Antibody recognition of a LexA repressor DNA-binding domain-containing protein

The target is a LexA repressor DNA-binding domain-containing protein from Lachnospiraceae, possibly a single domain of it: MENGEKTRTEIRRFMIQYMKEHGYSPSFKEIGEAVGLKSKSSVSNHIKKMMESGMIETDGEFGTPRAIRIPGYQFVFEEK

The starting antibody Fv, numbered sequentially along its heavy (H:) and light (L:) chains, is: VH: QITLKESGPTLVKPTQTLTLTCTFSGFSLSTSGVGVSWIRQPPGKALEWLASIHSSDRKYYNPSLKSRLTVTKDTSKNQVVLTMTNMDPVDTATYYCARIKPGLLDYWGQGTLVTVSS VL: DIQMTQSPSSLSTSVGDRVTITCRASQDILDPLAWYQQKPGKAPKLLIYDSKILQSGVASRFSGSGSGTDFTFTISSLQPEDVATYFCQQYFTNYKTFGQGTKLEIK

Predicted starting complex, target first:
């Protein structure tokens, strides 16, 4: 598995946990910090590839990560 | 280098409360998506997940043990604390803490054996 | 609560043999499934995650496959250092559950 594919699985796992906690998807900045990517364009490229491969879906425009869905998961916001 | 280490009493009496501390280095609970889990293993038996605490301060407990468990964190000290009430000889096990990097337990402590007997 | 059932519970085989261990989930969990190796007296070690992805530094003779409810862990050619207990663990939810383990021995 190429390093980019491993990074994308890490992003997906982070997004799943984040969405379980918040009820909405993380921002590109939050994703970059979590997986060690320094630029928004690097995050954006990974997100685009994830959408192309079906790892994630969106109801919004590209670049609006709060609208992202993950196939097979349904999230309900939980208060701490 | 990521490390975790469990500390606390190795012998407790029935009905006492067990308090274990996980002290870790090489990562921080201020990092989003990170957490620590507690897992136990009775001698020669299966692993049993006990509790998790995440950087968000979300806590999750094994439903069969939830009334006996409390997990807390001190991010500034790089510590997570597990409290388990009303200990019984069947709770004799090696107790591990492990780092969560969403979903995965990728680094484990060496474990600490806790014996519950009179 | 998601139950994970491993098969077999123990296995004795020879160096060089192919080893197959299965794990069945009580409900569809997609692919969040990990395999751990635990050598006697040691903490568990992550080998495989997301059902099929090899953890960095893990030997290529280890592999995983499956999705949904049925998952397989394979050692393509058993080595003496592979004597251990192997566990699956689901992380589809935050309420983690482990399989009961498979003890692997050399004849």

All structures and binding effects here are model predictions, and experiments might show otherwise.

The first variant carries H:P102M in CDR-H3. Put simply, it is predicted to hold the target less tightly than the starting design. The proline rests against the target's R13 and F14 (target residues take no prefix). With methionine the complex cannot be placed reliably, so the value of the compact, rigid ring can only be inferred.

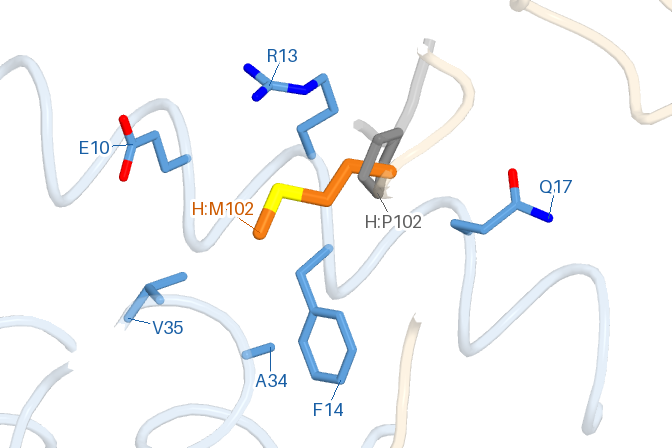
H:P102M near R13, F14 and Q17, with the old side chain in gray, the new one in orange and target residues in blue. Only one of the repeated predictions is pictured each time, with dashes for its possible hydrogen bonds; the text counts only contacts that most of the models share.

One position along, H:G103L gives a complex that is likely looser than the starting one. The glycine has no lasting contact with the target, and the variant settles into no dependable arrangement, so contacts do not explain the loss.

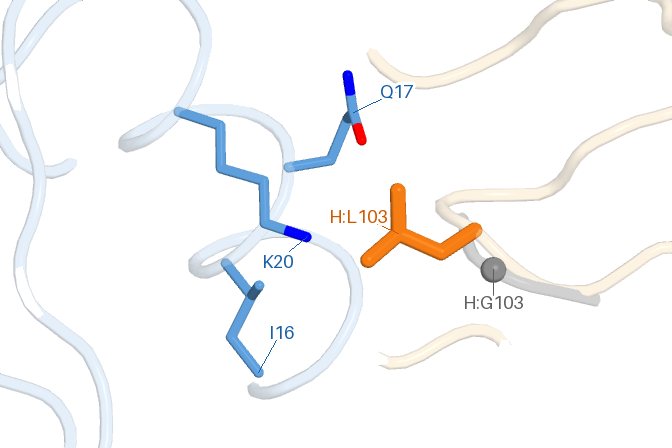
H:G103L, overlaid on the earlier design's pose, beside I16, Q17 and K20.

For L:P32E, in CDR-L1, the prediction in a word is better. Proline only grazes Y73, whereas glutamate lies against it, hydrogen-bonds to it and forms a salt bridge with R12. A carboxylate appears well suited to a site offering both a positive charge and a hydrogen-bond donor. The backbone of H:P102 also gains a hydrogen bond to R13, and this variant becomes the best design so far.

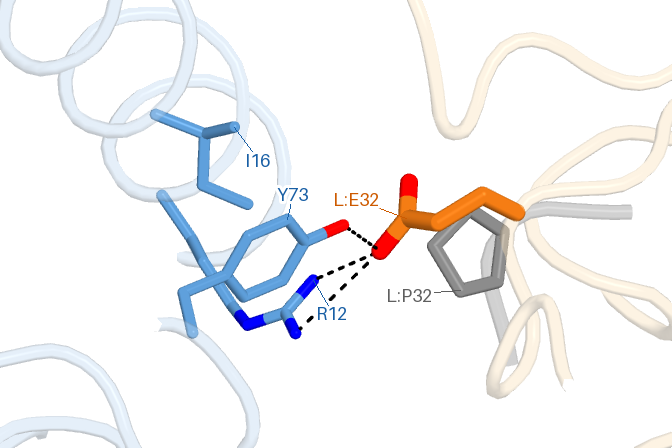
L:P32E with R12, I16 and Y73.

In CDR-L3, L:F92Y is expected to leave binding about as tight as before. Either ring leans on Y73, and the backbone hydrogen bond to K20 persists. The added hydroxyl finds no new partner on the target, and phenylalanine stays.

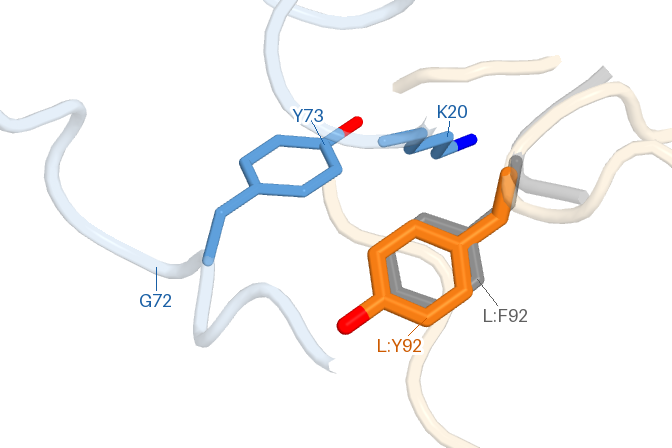
L:F92Y with K20, G72 and Y73.

With the framework edit L:Y49N, the modelled complex is looser than with the best design so far. Tyrosine lies against R13, and the small amide of asparagine probably cannot replace that broad surface, although the variant's structure is too uncertain to confirm this.

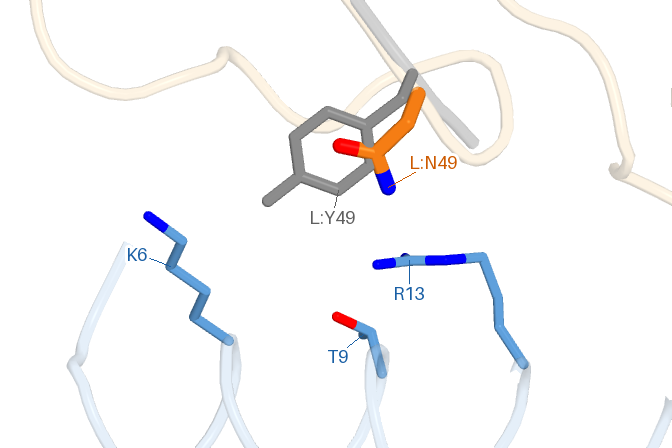
L:Y49N near K6, T9 and R13.

H:P102M is tried again, now alongside L:P32E, and the computed verdict is worse. Methionine touches R13, F14 and Q17, but the backbone hydrogen bond to R13 disappears. Elsewhere, H:K101 loses its salt bridge with E10, and L:E32 trades R12 for K20. The long side chain seems to gain its extra contact by shifting the wider interface.

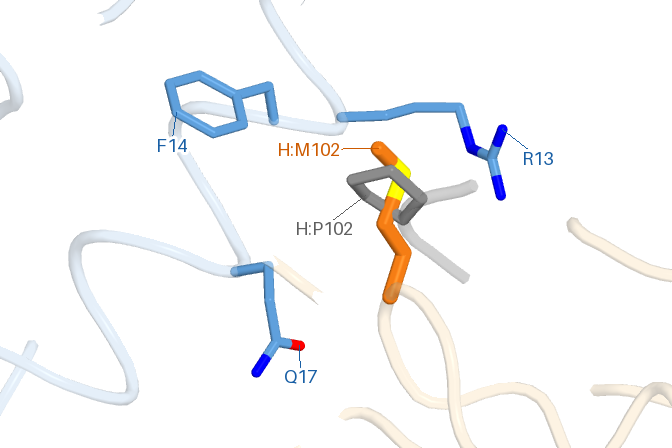
H:P102M with R13, F14 and Q17.

H:S56K, in CDR-H2, is predicted to make the antibody hold on far less tightly. Serine hydrogen-bonds to E21, and lysine might seem a natural partner for that acid, yet no trustworthy binding geometry emerges. The site may need a short donor more than a complementary charge.

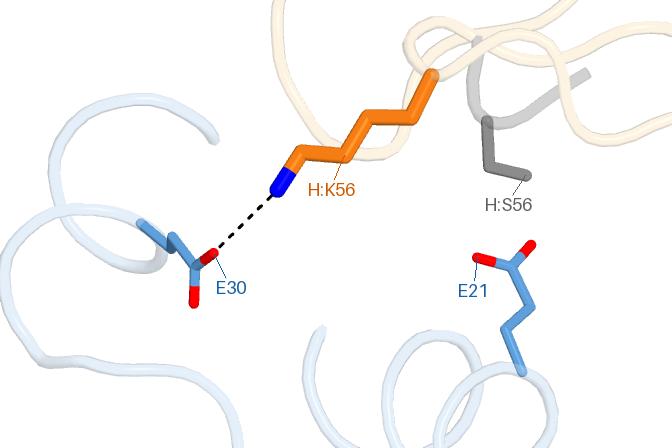
H:S56K near E21 and E30.

The complex bearing L:D31I, in CDR-L1, is computed to be far tighter than with the best design so far. The aspartate pairs with R12 in the starting design but hardly reaches it once L:E32 supplies a salt bridge. Isoleucine packs against R12, plausibly exchanging a redundant charge next to the glutamate for useful nonpolar contact. The edit is kept.

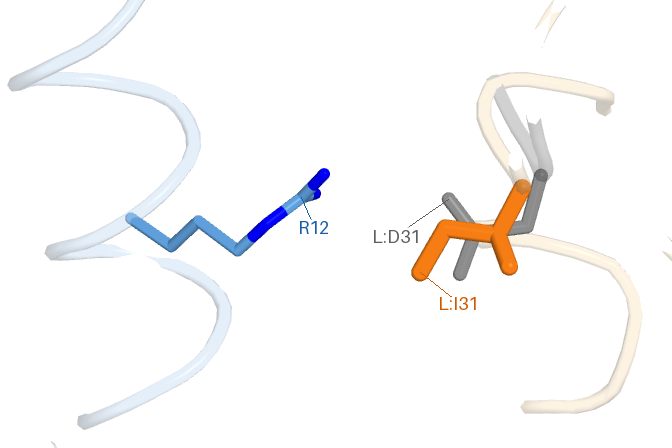
L:D31I beside R12.

In a word, the prediction for H:G33S in CDR-H1 is worse. Serine makes fuller contact with F14 than glycine does, but H:S32 loses its own packing there and H:R58 loses a salt bridge with E78. The local gain apparently fails to repay these losses.

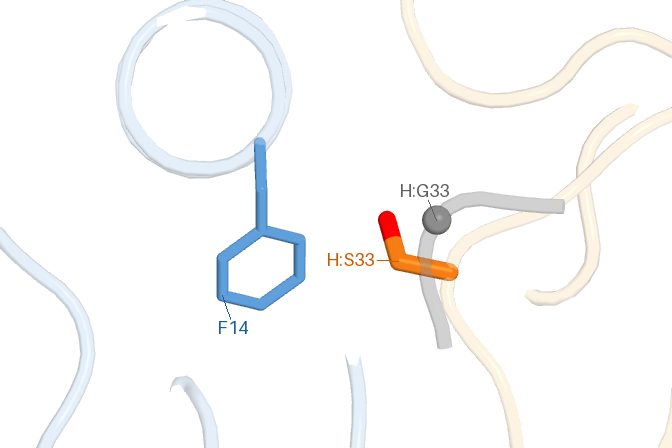
H:G33S beside F14.

H:G103L returns, this time with L:P32E/L:D31I in place, and is predicted to tighten binding. Where glycine has no steady partner, leucine lies across R13, I16 and Q17 on a target helix. New hydrogen bonds join the H:G33 backbone to Q17 and H:H54 to E21, and H:P102 now touches Q17, while L:N94 gives up its bond to that residue. The same edit hurts the starting design, so the light-chain edits may seat the antibody in a way that lets leucine fit. It is carried forward.

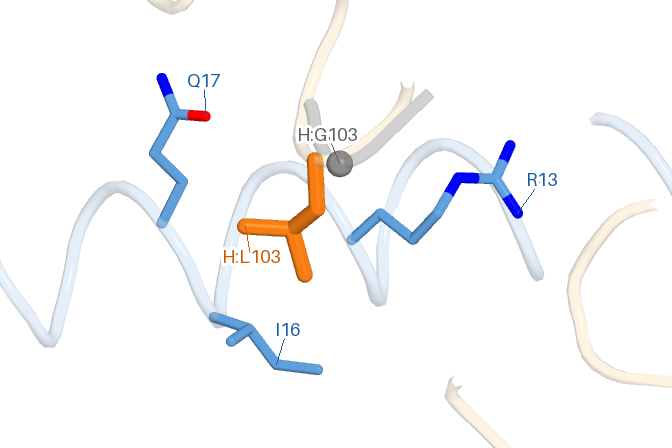
H:G103L with R13, I16 and Q17.

With H:P102L, the modelled complex is about as tight as with the best design so far. Leucine packs against E10 and F14, where proline meets R13, F14 and Q17. As with methionine, the salt bridge from H:K101 to E10 is lost, but here the backbone hydrogen bond to R13 survives, which may help explain the tolerance. Proline is retained.

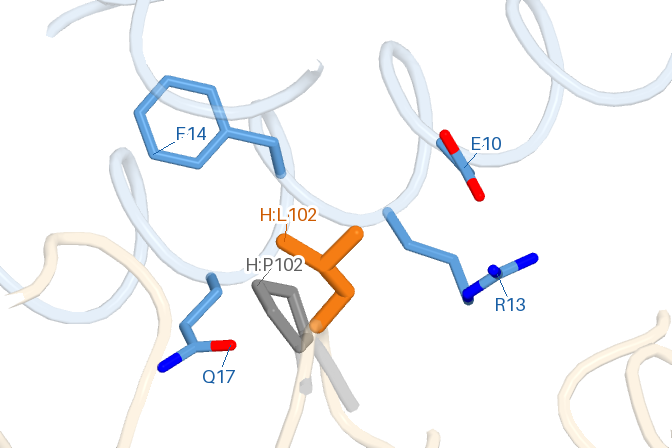
H:P102L with E10, R13, F14 and Q17.

The computed effect of H:S32T, in CDR-H1, can be summed up as neutral. Serine by now only brushes F14 and A34. Threonine, one methyl group larger, settles against F14, apparently to little profit, and is not adopted.

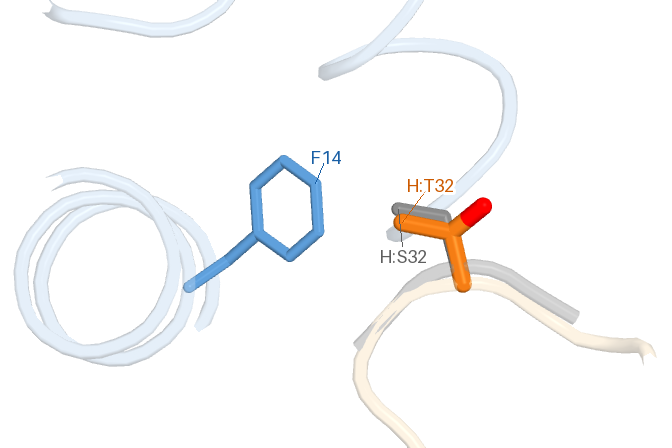
H:S32T beside F14.

Put simply, L:D50T in CDR-L2 is expected to weaken the antibody's grip. Aspartate both lies against R13 and forms a salt bridge with it, while uncharged threonine scarcely reaches it. Unlike the aspartate replaced at L:31, this one seems to supply a charge pairing that no neighbor duplicates.

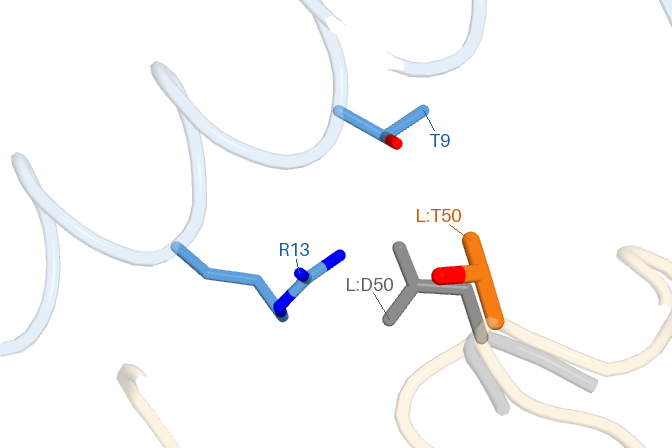
L:D50T with T9 and R13.

The complex formed with H:S32P is likely no different in strength from that of the best design so far. Proline turns serine's glancing contacts into packing against F14 and E33. As with threonine, more contact here brings no predicted advantage, and serine stays.

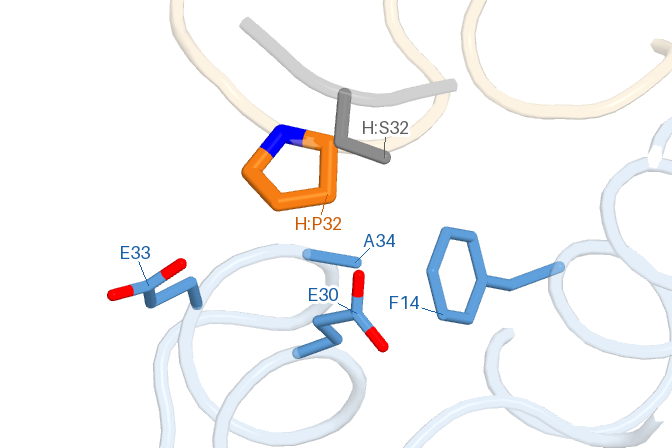
H:S32P with F14, E30, E33 and A34.

For H:G33D, the one-word prediction is worse. Aspartate meets F14 and A34 but forfeits glycine's backbone hydrogen bond to Q17. Polar links from H:H54 to E21, H:K101 to E10 and H:P102 to R13 also vanish. Taken with the serine result, this suggests that a side chain here disturbs the seating of the heavy-chain loops.

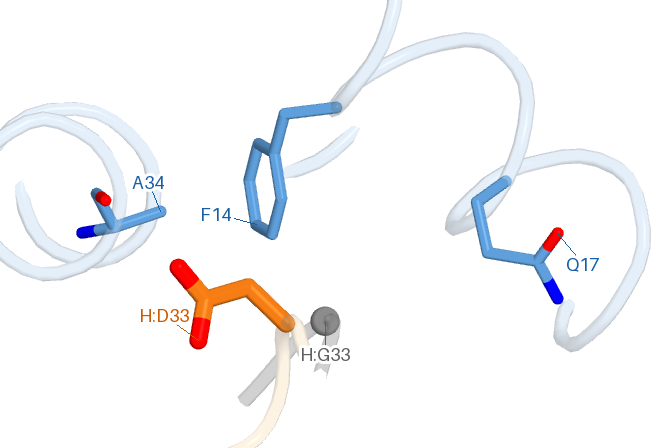
H:G33D with F14, Q17 and A34.

L:Y91L, in CDR-L3, is predicted to make binding far weaker. Tyrosine only skims R13, K20 and Y73, and leucine makes firmer contact with R13. However, H:L103 loses its packing against R13 and Q17, and H:G33 its bond to Q17, while L:Y49 and L:D50 come against T9. The aromatic ring may therefore act mainly as a support for the surrounding loops.

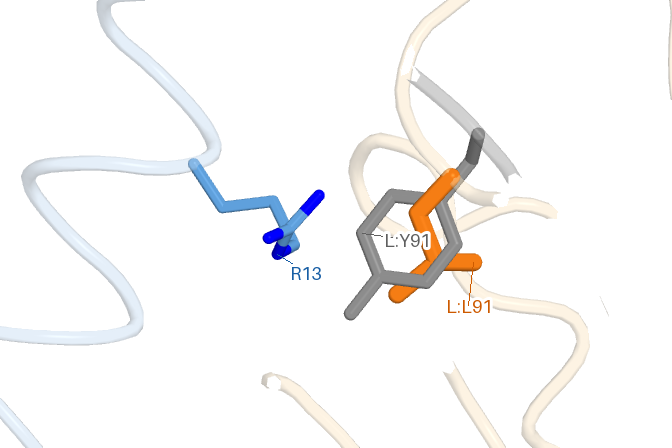
L:Y91L beside R13.

The best design overall carries L:D31I/L:P32E/H:G103L and is predicted to bind far better than the start, with a confidently modelled interface: VH: QITLKESGPTLVKPTQTLTLTCTFSGFSLSTSGVGVSWIRQPPGKALEWLASIHSSDRKYYNPSLKSRLTVTKDTSKNQVVLTMTNMDPVDTATYYCARIKPLLLDYWGQGTLVTVSS VL: DIQMTQSPSSLSTSVGDRVTITCRASQDILIELAWYQQKPGKAPKLLIYDSKILQSGVASRFSGSGSGTDFTFTISSLQPEDVATYFCQQYFTNYKTFGQGTKLEIK

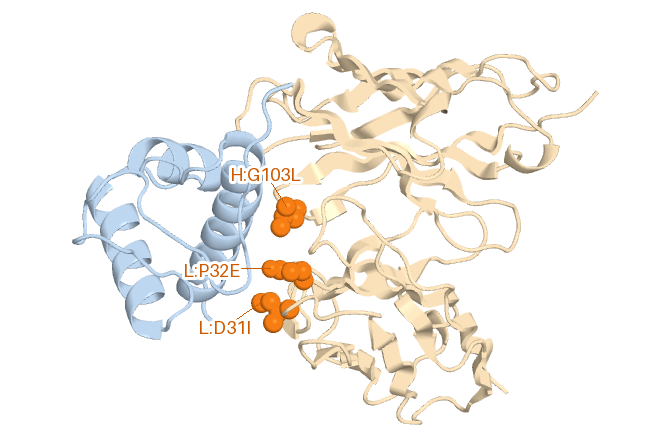
The final complex, with the target in pale blue, the antibody in pale orange and side chains that differ from the start as orange spheres.

The predictions favor a binder that gives each of the target's adjacent arginines both an acid and a packing surface. R12 takes glutamate at L:32, which also bonds to Y73, and a nonpolar side chain at L:31. R13 takes aspartate at L:50, tyrosine at L:49 and the nonpolar stretch from H:102 to H:104. Within that stretch, proline or leucine serves at H:102, and leucine at H:103 extends the contact to I16 and Q17, though it helps only in the design that already has the CDR-L1 edits.

Around this core, the predictions favor glycine at H:33 for Q17, a small hydrogen-bonding residue at H:56 for E21, tyrosine at L:91, and either phenylalanine or tyrosine at L:92 against Y73, while H:32 tolerates small substitutions. They argue against lysine at H:56, methionine at H:102, adding a side chain at H:33, and removing the charge at L:50 or the ring at L:49 or L:91.